The target is a bacterial HEPN domain-containing protein, or possibly one domain of it: MGVAEAMYEKGKYTYALFVGHLSLEKLLKALVVKTTQKHAPYTHSLPLLADKSGIQIPKKTIKSLARFMEFHFEARYPDEQQNFYKKCTKKFATKKLQEIREAFIWLKERL

The starting binder is an antibody Fv: VH: QVQLVQSGAELKKPGASVKLSCKASGYTSDLNFFSWVKQATGQGLEWIGEIILLINLAYYNEKFKGRATLTADKSTSTAYMELRSLRSEDSAVYFCARDHKLKTPGIWGTGTTVTVSS VL: DIQMTQSPSSLSASVGDRVTITCKASDHIDDDLAWYQQKPGQAPRLLISGTSNLETGVPSRFSGSGTGKDYTLTISSLQPEDFATYYCQQHGSNSDTFGGGTKVEIK

Numbering is sequential along each chain, with H: and L: marking the binder's heavy and light chains. Target residues have no prefix. Every structure and effect on binding here is computed rather than measured.

The site is mostly helical and strongly basic, presenting K59, K60, K63 and R67 alongside I62, A66 and M69, with P47, L48 and D51 nearby. In the starting design, H:E50 forms salt bridges with K59 and K63, H:D99 with K63, L:D96 with K59, and L:D30 and L:D32 with K60. Around them, H:F33 lies against K63 and H:Y59 against K59, while H:L31 and H:L102 meet A66.

A mutant with E to R at position H:50, D to Y at H:99 and S to T at L:93 has an estimated affinity far below that of the starting design, our running best. It finds no reliable pose. L:S93 only grazes K59, so the likelier cause is the loss of acids facing K59 and K63, with arginine adding repulsion.

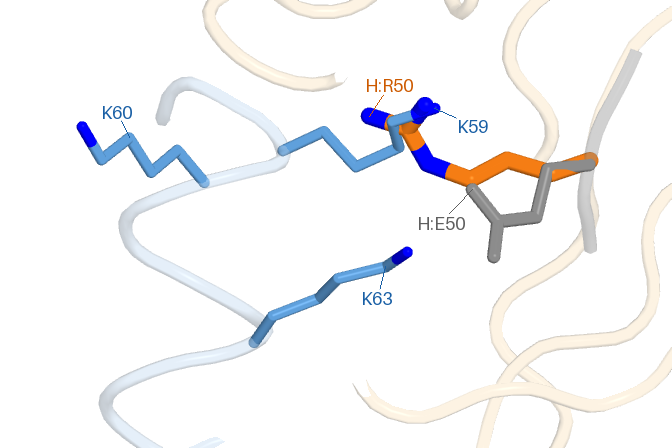
H:E50R laid onto the earlier pose near K59, K60 and K63, with the old side chain gray, the new one orange and target residues blue. Dashes in these pictures mark polar contacts in a single prediction; the text counts only contacts that most of the models share.

We try F to I at position H:33 with D to P at L:96, and modelled binding drops sharply. The complex is no longer placed with confidence. Isoleucine lacks the flat ring that lies against K63, and proline cannot pair with K59; either could be responsible.

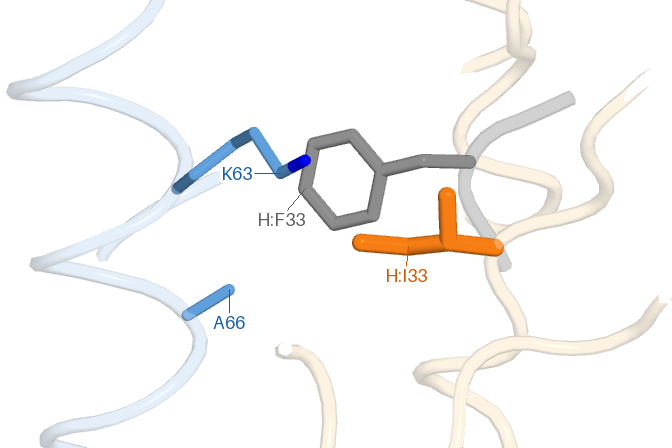
H:F33I with target K63 and A66.

Incorporating L to W at position H:31, D to Y at H:99 and D to W at L:96 is predicted to reduce affinity greatly. No dependable pose emerges. Neutral rings replace the acids serving K63 and K59, and tryptophan may also crowd A66.

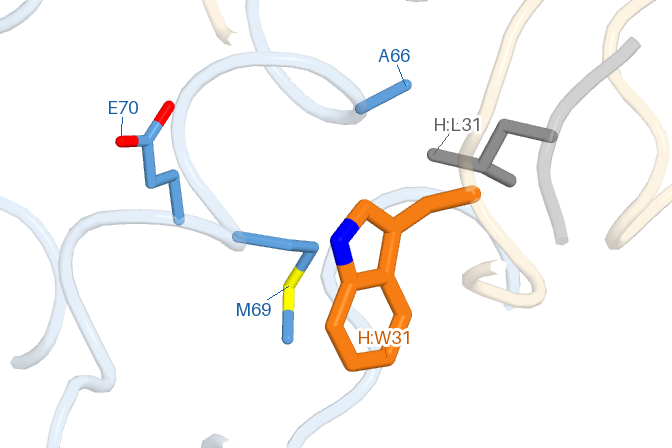
H:L31W with target A66, M69 and E70.

Under F to Y at position H:33 and L to F at H:102, predicted binding is far worse. The pose becomes uncertain even with every acid retained. H:F33 rests on K63 and H:L102 on A66 and R67, so perhaps one of these spots has little room for a larger group.

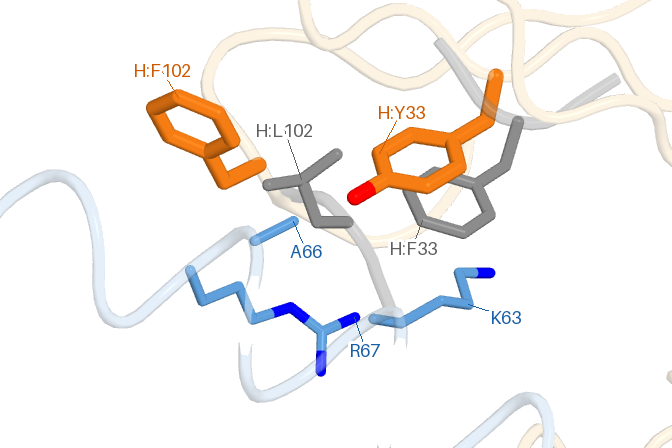
H:L102F and H:F33Y with target K63, A66 and R67.

Computed affinity following Y to E at position H:59 and D to F at L:30 turns out much lower. There is no trustworthy pose to inspect. Glutamate might seem suited to K59, but it gives up the ring lying along that lysine and the hydroxyl that can hydrogen-bond to the I57 backbone. Phenylalanine meanwhile removes a salt bridge to K60.

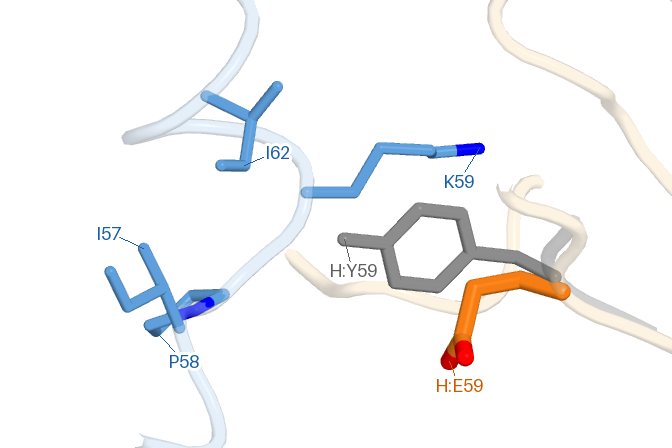
H:Y59E laid onto the earlier pose near target I57, P58, K59 and I62.

With Y to H at position H:59 and D to S at L:30, affinity is estimated to be far below that of the running best. These milder replacements also leave the pose unresolved. Histidine keeps a ring but may lack the reach to I57, and serine offers K60 no charge.

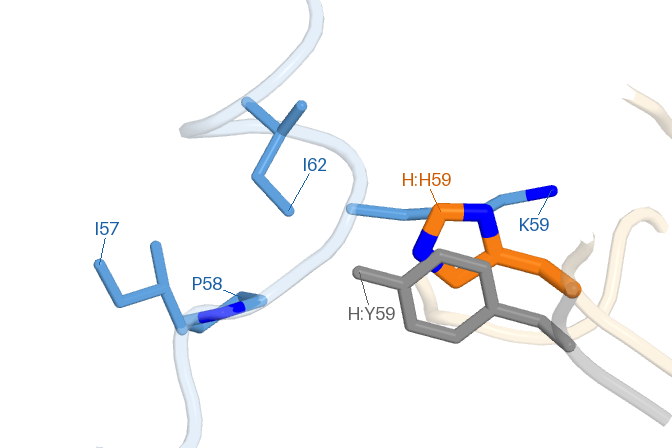
H:Y59H with target I57, P58, K59 and I62.

We try E to H at position H:50, Y to D at H:59 and N to Y at L:94, and binding falls steeply, per the model. No convincing complex forms. All three original residues engage K59, L:N94 through hydrogen bonds, so this mutant plausibly dismantles that lysine's surroundings.

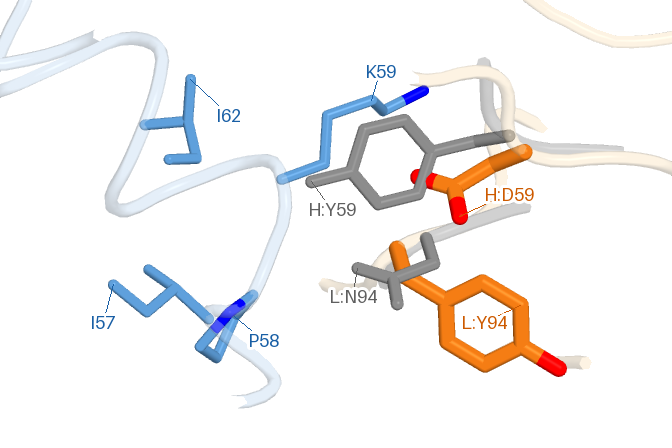
H:Y59D and L:N94Y laid onto the earlier pose near target I57, P58, K59 and I62.

Incorporating I to T at position H:55 and K to Q at H:101 is expected to boost affinity, and this becomes the running best. Threonine keeps the contact with D51 and is a more polar neighbour for an acid. Glutamine only brushes R67, as the lysine did, but removes a like charge. Those are plausible reasons, though the contacts show no gain: H:L31 leaves A66, and L:D30 loses its bridge to K60.

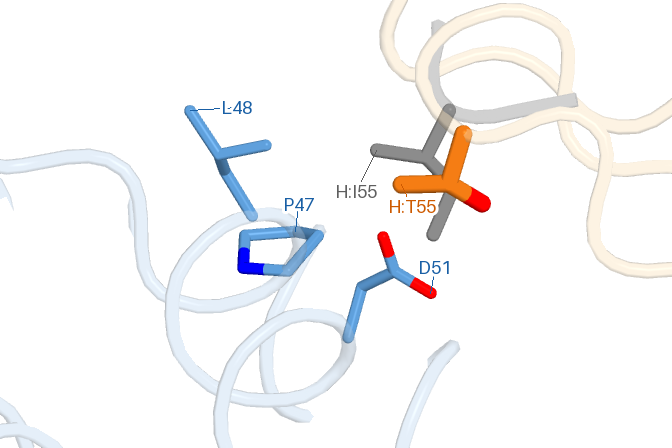
H:I55T with target P47, L48 and D51.

Under I to M at position H:52 and T to V at L:51, modelled binding is better, and both edits are carried forward. The flexible methionine reaches P47, whereas isoleucine sat on I62. H:L57 now meets D51 and I62, and H:L31 returns to A66, although the H:D99 bridge to K63 and an L:N94 hydrogen bond to K59 lapse. L:51 makes no lasting contact before or after, so better nonpolar packing around H:52 is the natural, if unproven, explanation.

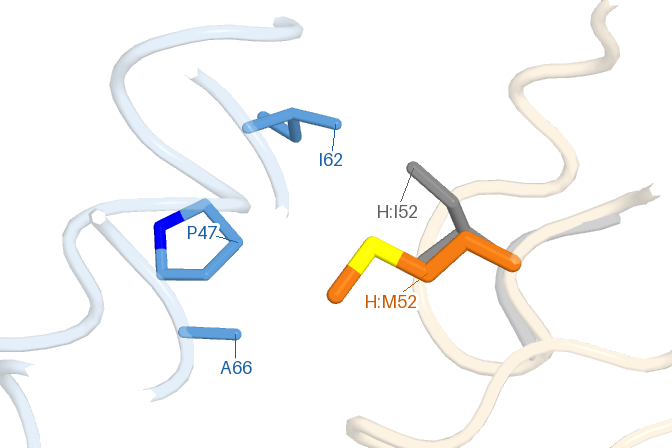
H:I52M with target P47, I62 and A66.

Predicted affinity following Y to N at position H:59 and D to I at L:96 turns out far lower. The pose cannot be settled. In the running best, H:Y59 covers P58, K59 and I62, a surface asparagine is probably too small to span, and isoleucine takes a countercharge away from K59.

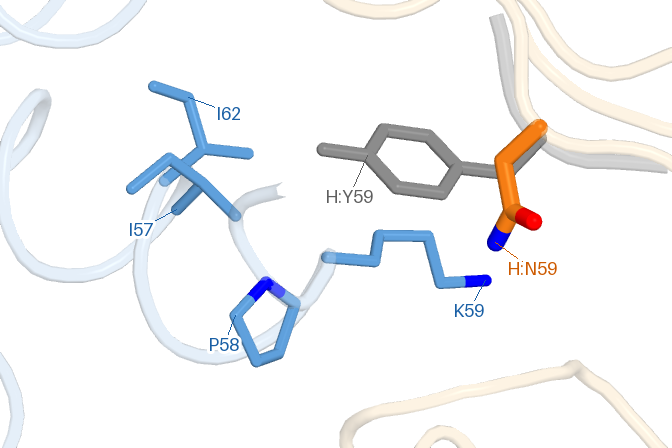
H:Y59N laid onto the earlier pose near target I57, P58, K59 and I62.

With M to S at position H:52 and T back to I at H:55, estimated affinity is lower than that of the running best. Serine loses P47, and H:L57 comes off D51. Isoleucine does reach P47, L48 and D51, and the H:D99 bridge returns, but evidently these do not compensate. The result fits a preference for methionine, threonine or both.

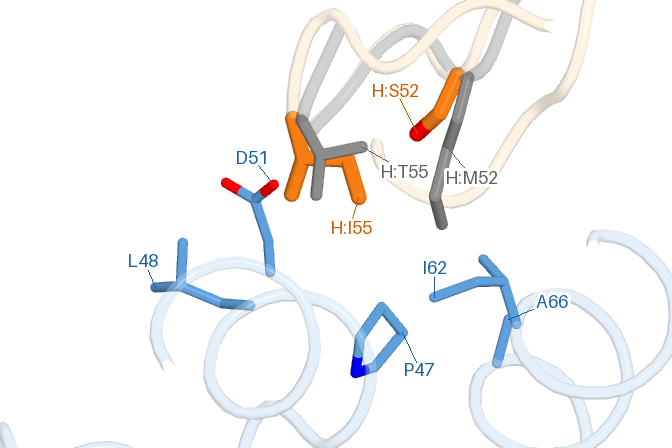
H:T55I and H:M52S with target P47, L48, D51, I62 and A66.

We try T to N at position H:55, Y to L at H:59 and D to E at L:32, and computed binding drops heavily. Again the binder has no secure placement. The edits facing D51 and K60 are chemically conservative, which casts suspicion on leucine, with neither tyrosine's flat ring nor its hydroxyl.

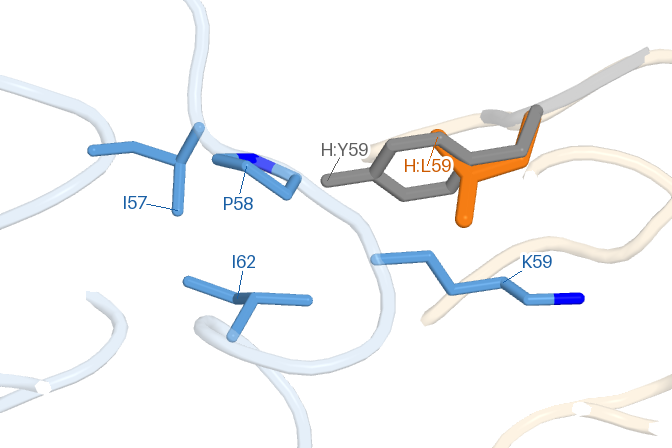
H:Y59L laid onto the earlier pose near target I57, P58, K59 and I62.

Incorporating L to K at position H:57, K to Q at H:103 and D to G at L:30 is predicted to raise affinity, giving a new running best. H:Q103 keeps a backbone hydrogen bond to K63 while withdrawing a positive charge from R67, and H:D99 regains K63. H:K57 only skims D51, with no salt bridge. Glycine forfeits the L:D30 bridge to K60, which had re-formed, and H:Y59 loses its hold on I57 and P58. With so much contact lost, relief of repulsion near R67 is only a reasonable guess.

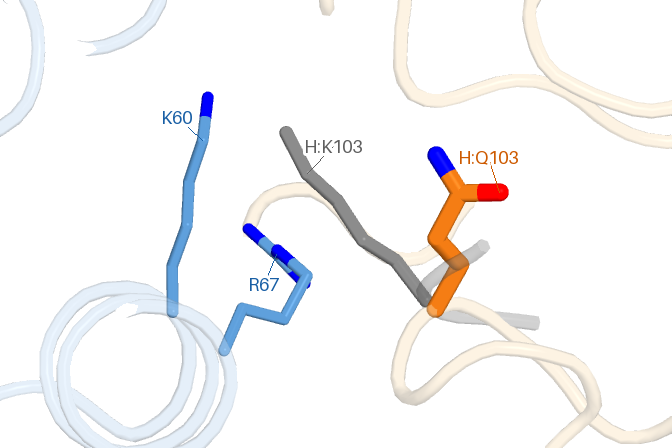
H:K103Q with target K60 and R67.

Under F to I at position H:33 and Y to G at H:59, expected binding is much worse. No well-defined pose survives. The rings lying against K63 and K59 are both gone, suggesting that the acids alone cannot hold these lysines.

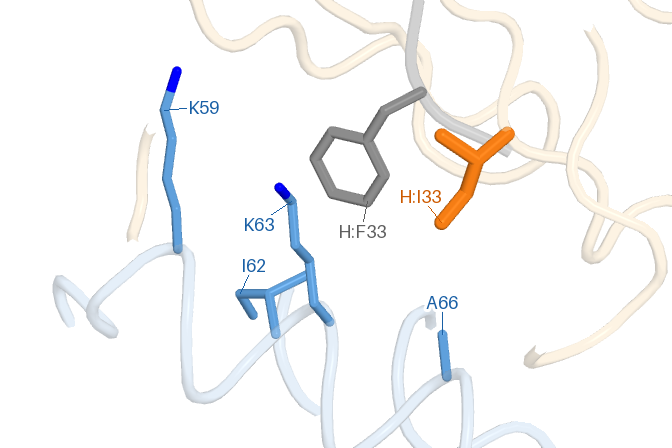
H:F33I with target K59, I62, K63 and A66.

Modelled affinity following L to D at position H:102 and D to Y at L:96 turns out lower. The complex holds, but aspartate makes no stable contact despite the nearby R67, giving up leucine's packing on A66 and R67 and its backbone hydrogen bond. L:Y96 trades the salt bridge to K59 for packing against it and a hydrogen bond to K63, while the H:D99 bridge disappears. Negative charge seems a poor substitute for fit at H:102.

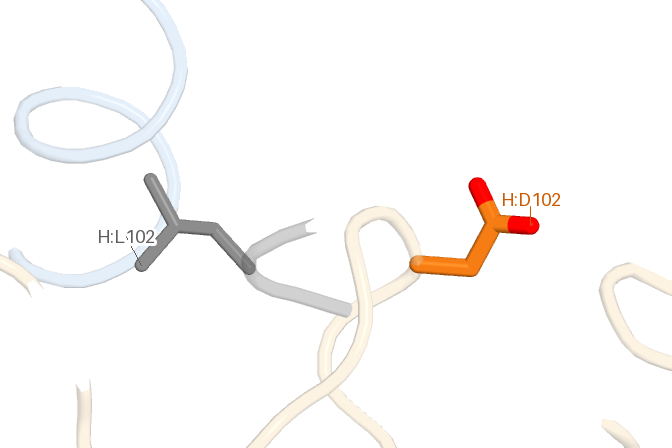
H:L102D, with the old binder laid onto the new pose and no target residue close enough to draw.

With D to G at position H:99, D to P at L:32 and G to A at L:92, affinity is estimated to fall below that of the running best. Glycine abandons K63, proline scarcely reaches K60, and alanine stays as marginal as the residue it replaces. H:L102 also loses its hydrogen bond to R67. The missing salt bridges probably account for the decline.

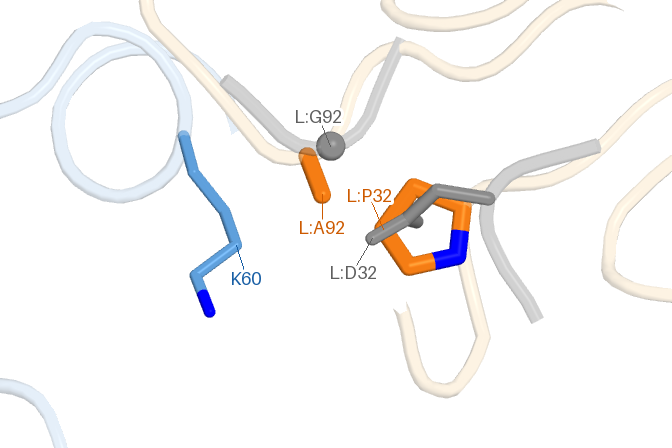
L:D32P and L:G92A with target K60.

The best design overall carries H:I52M, H:I55T, H:L57K, H:K101Q, H:K103Q, L:D30G and L:T51V, and is predicted to bind far better than the start, with a confidently modelled interface: VH: QVQLVQSGAELKKPGASVKLSCKASGYTSDLNFFSWVKQATGQGLEWIGEIMLLTNKAYYNEKFKGRATLTADKSTSTAYMELRSLRSEDSAVYFCARDHQLQTPGIWGTGTTVTVSS VL: DIQMTQSPSSLSASVGDRVTITCKASDHIGDDLAWYQQKPGQAPRLLISGVSNLETGVPSRFSGSGTGKDYTLTISSLQPEDFATYYCQQHGSNSDTFGGGTKVEIK

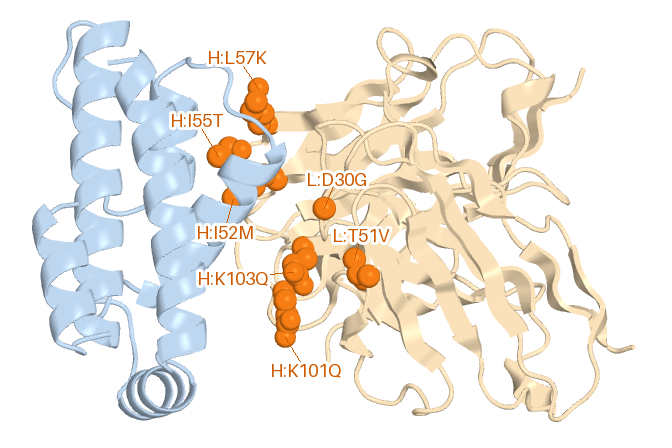
The whole final complex, with the target pale blue, the binder pale orange and side chains that differ from the start as orange spheres.

Although no edit is tested alone, the predictions favor a binder that meets this target's lysines with both acids and rings. H:E50, H:D99, L:D96 and L:D32 supply the charge for K59, K63 and K60, while L:D30 is dispensable. H:F33 and H:Y59 lie along K63 and K59, and every mutant replacing either loses its pose. L:N94 adds hydrogen bonds to K59.

Around that core, the predictions favor leucines at H:31 and H:102 against A66, methionine at H:52 against P47, a small polar residue at H:55 beside D51, and neutral glutamines at H:101 and H:103. They argue against removing the central acids or rings, adding bulk near A66, placing positive charge beside K59, K63 or R67, and trading a well-packed side chain for an acid simply because the site is basic.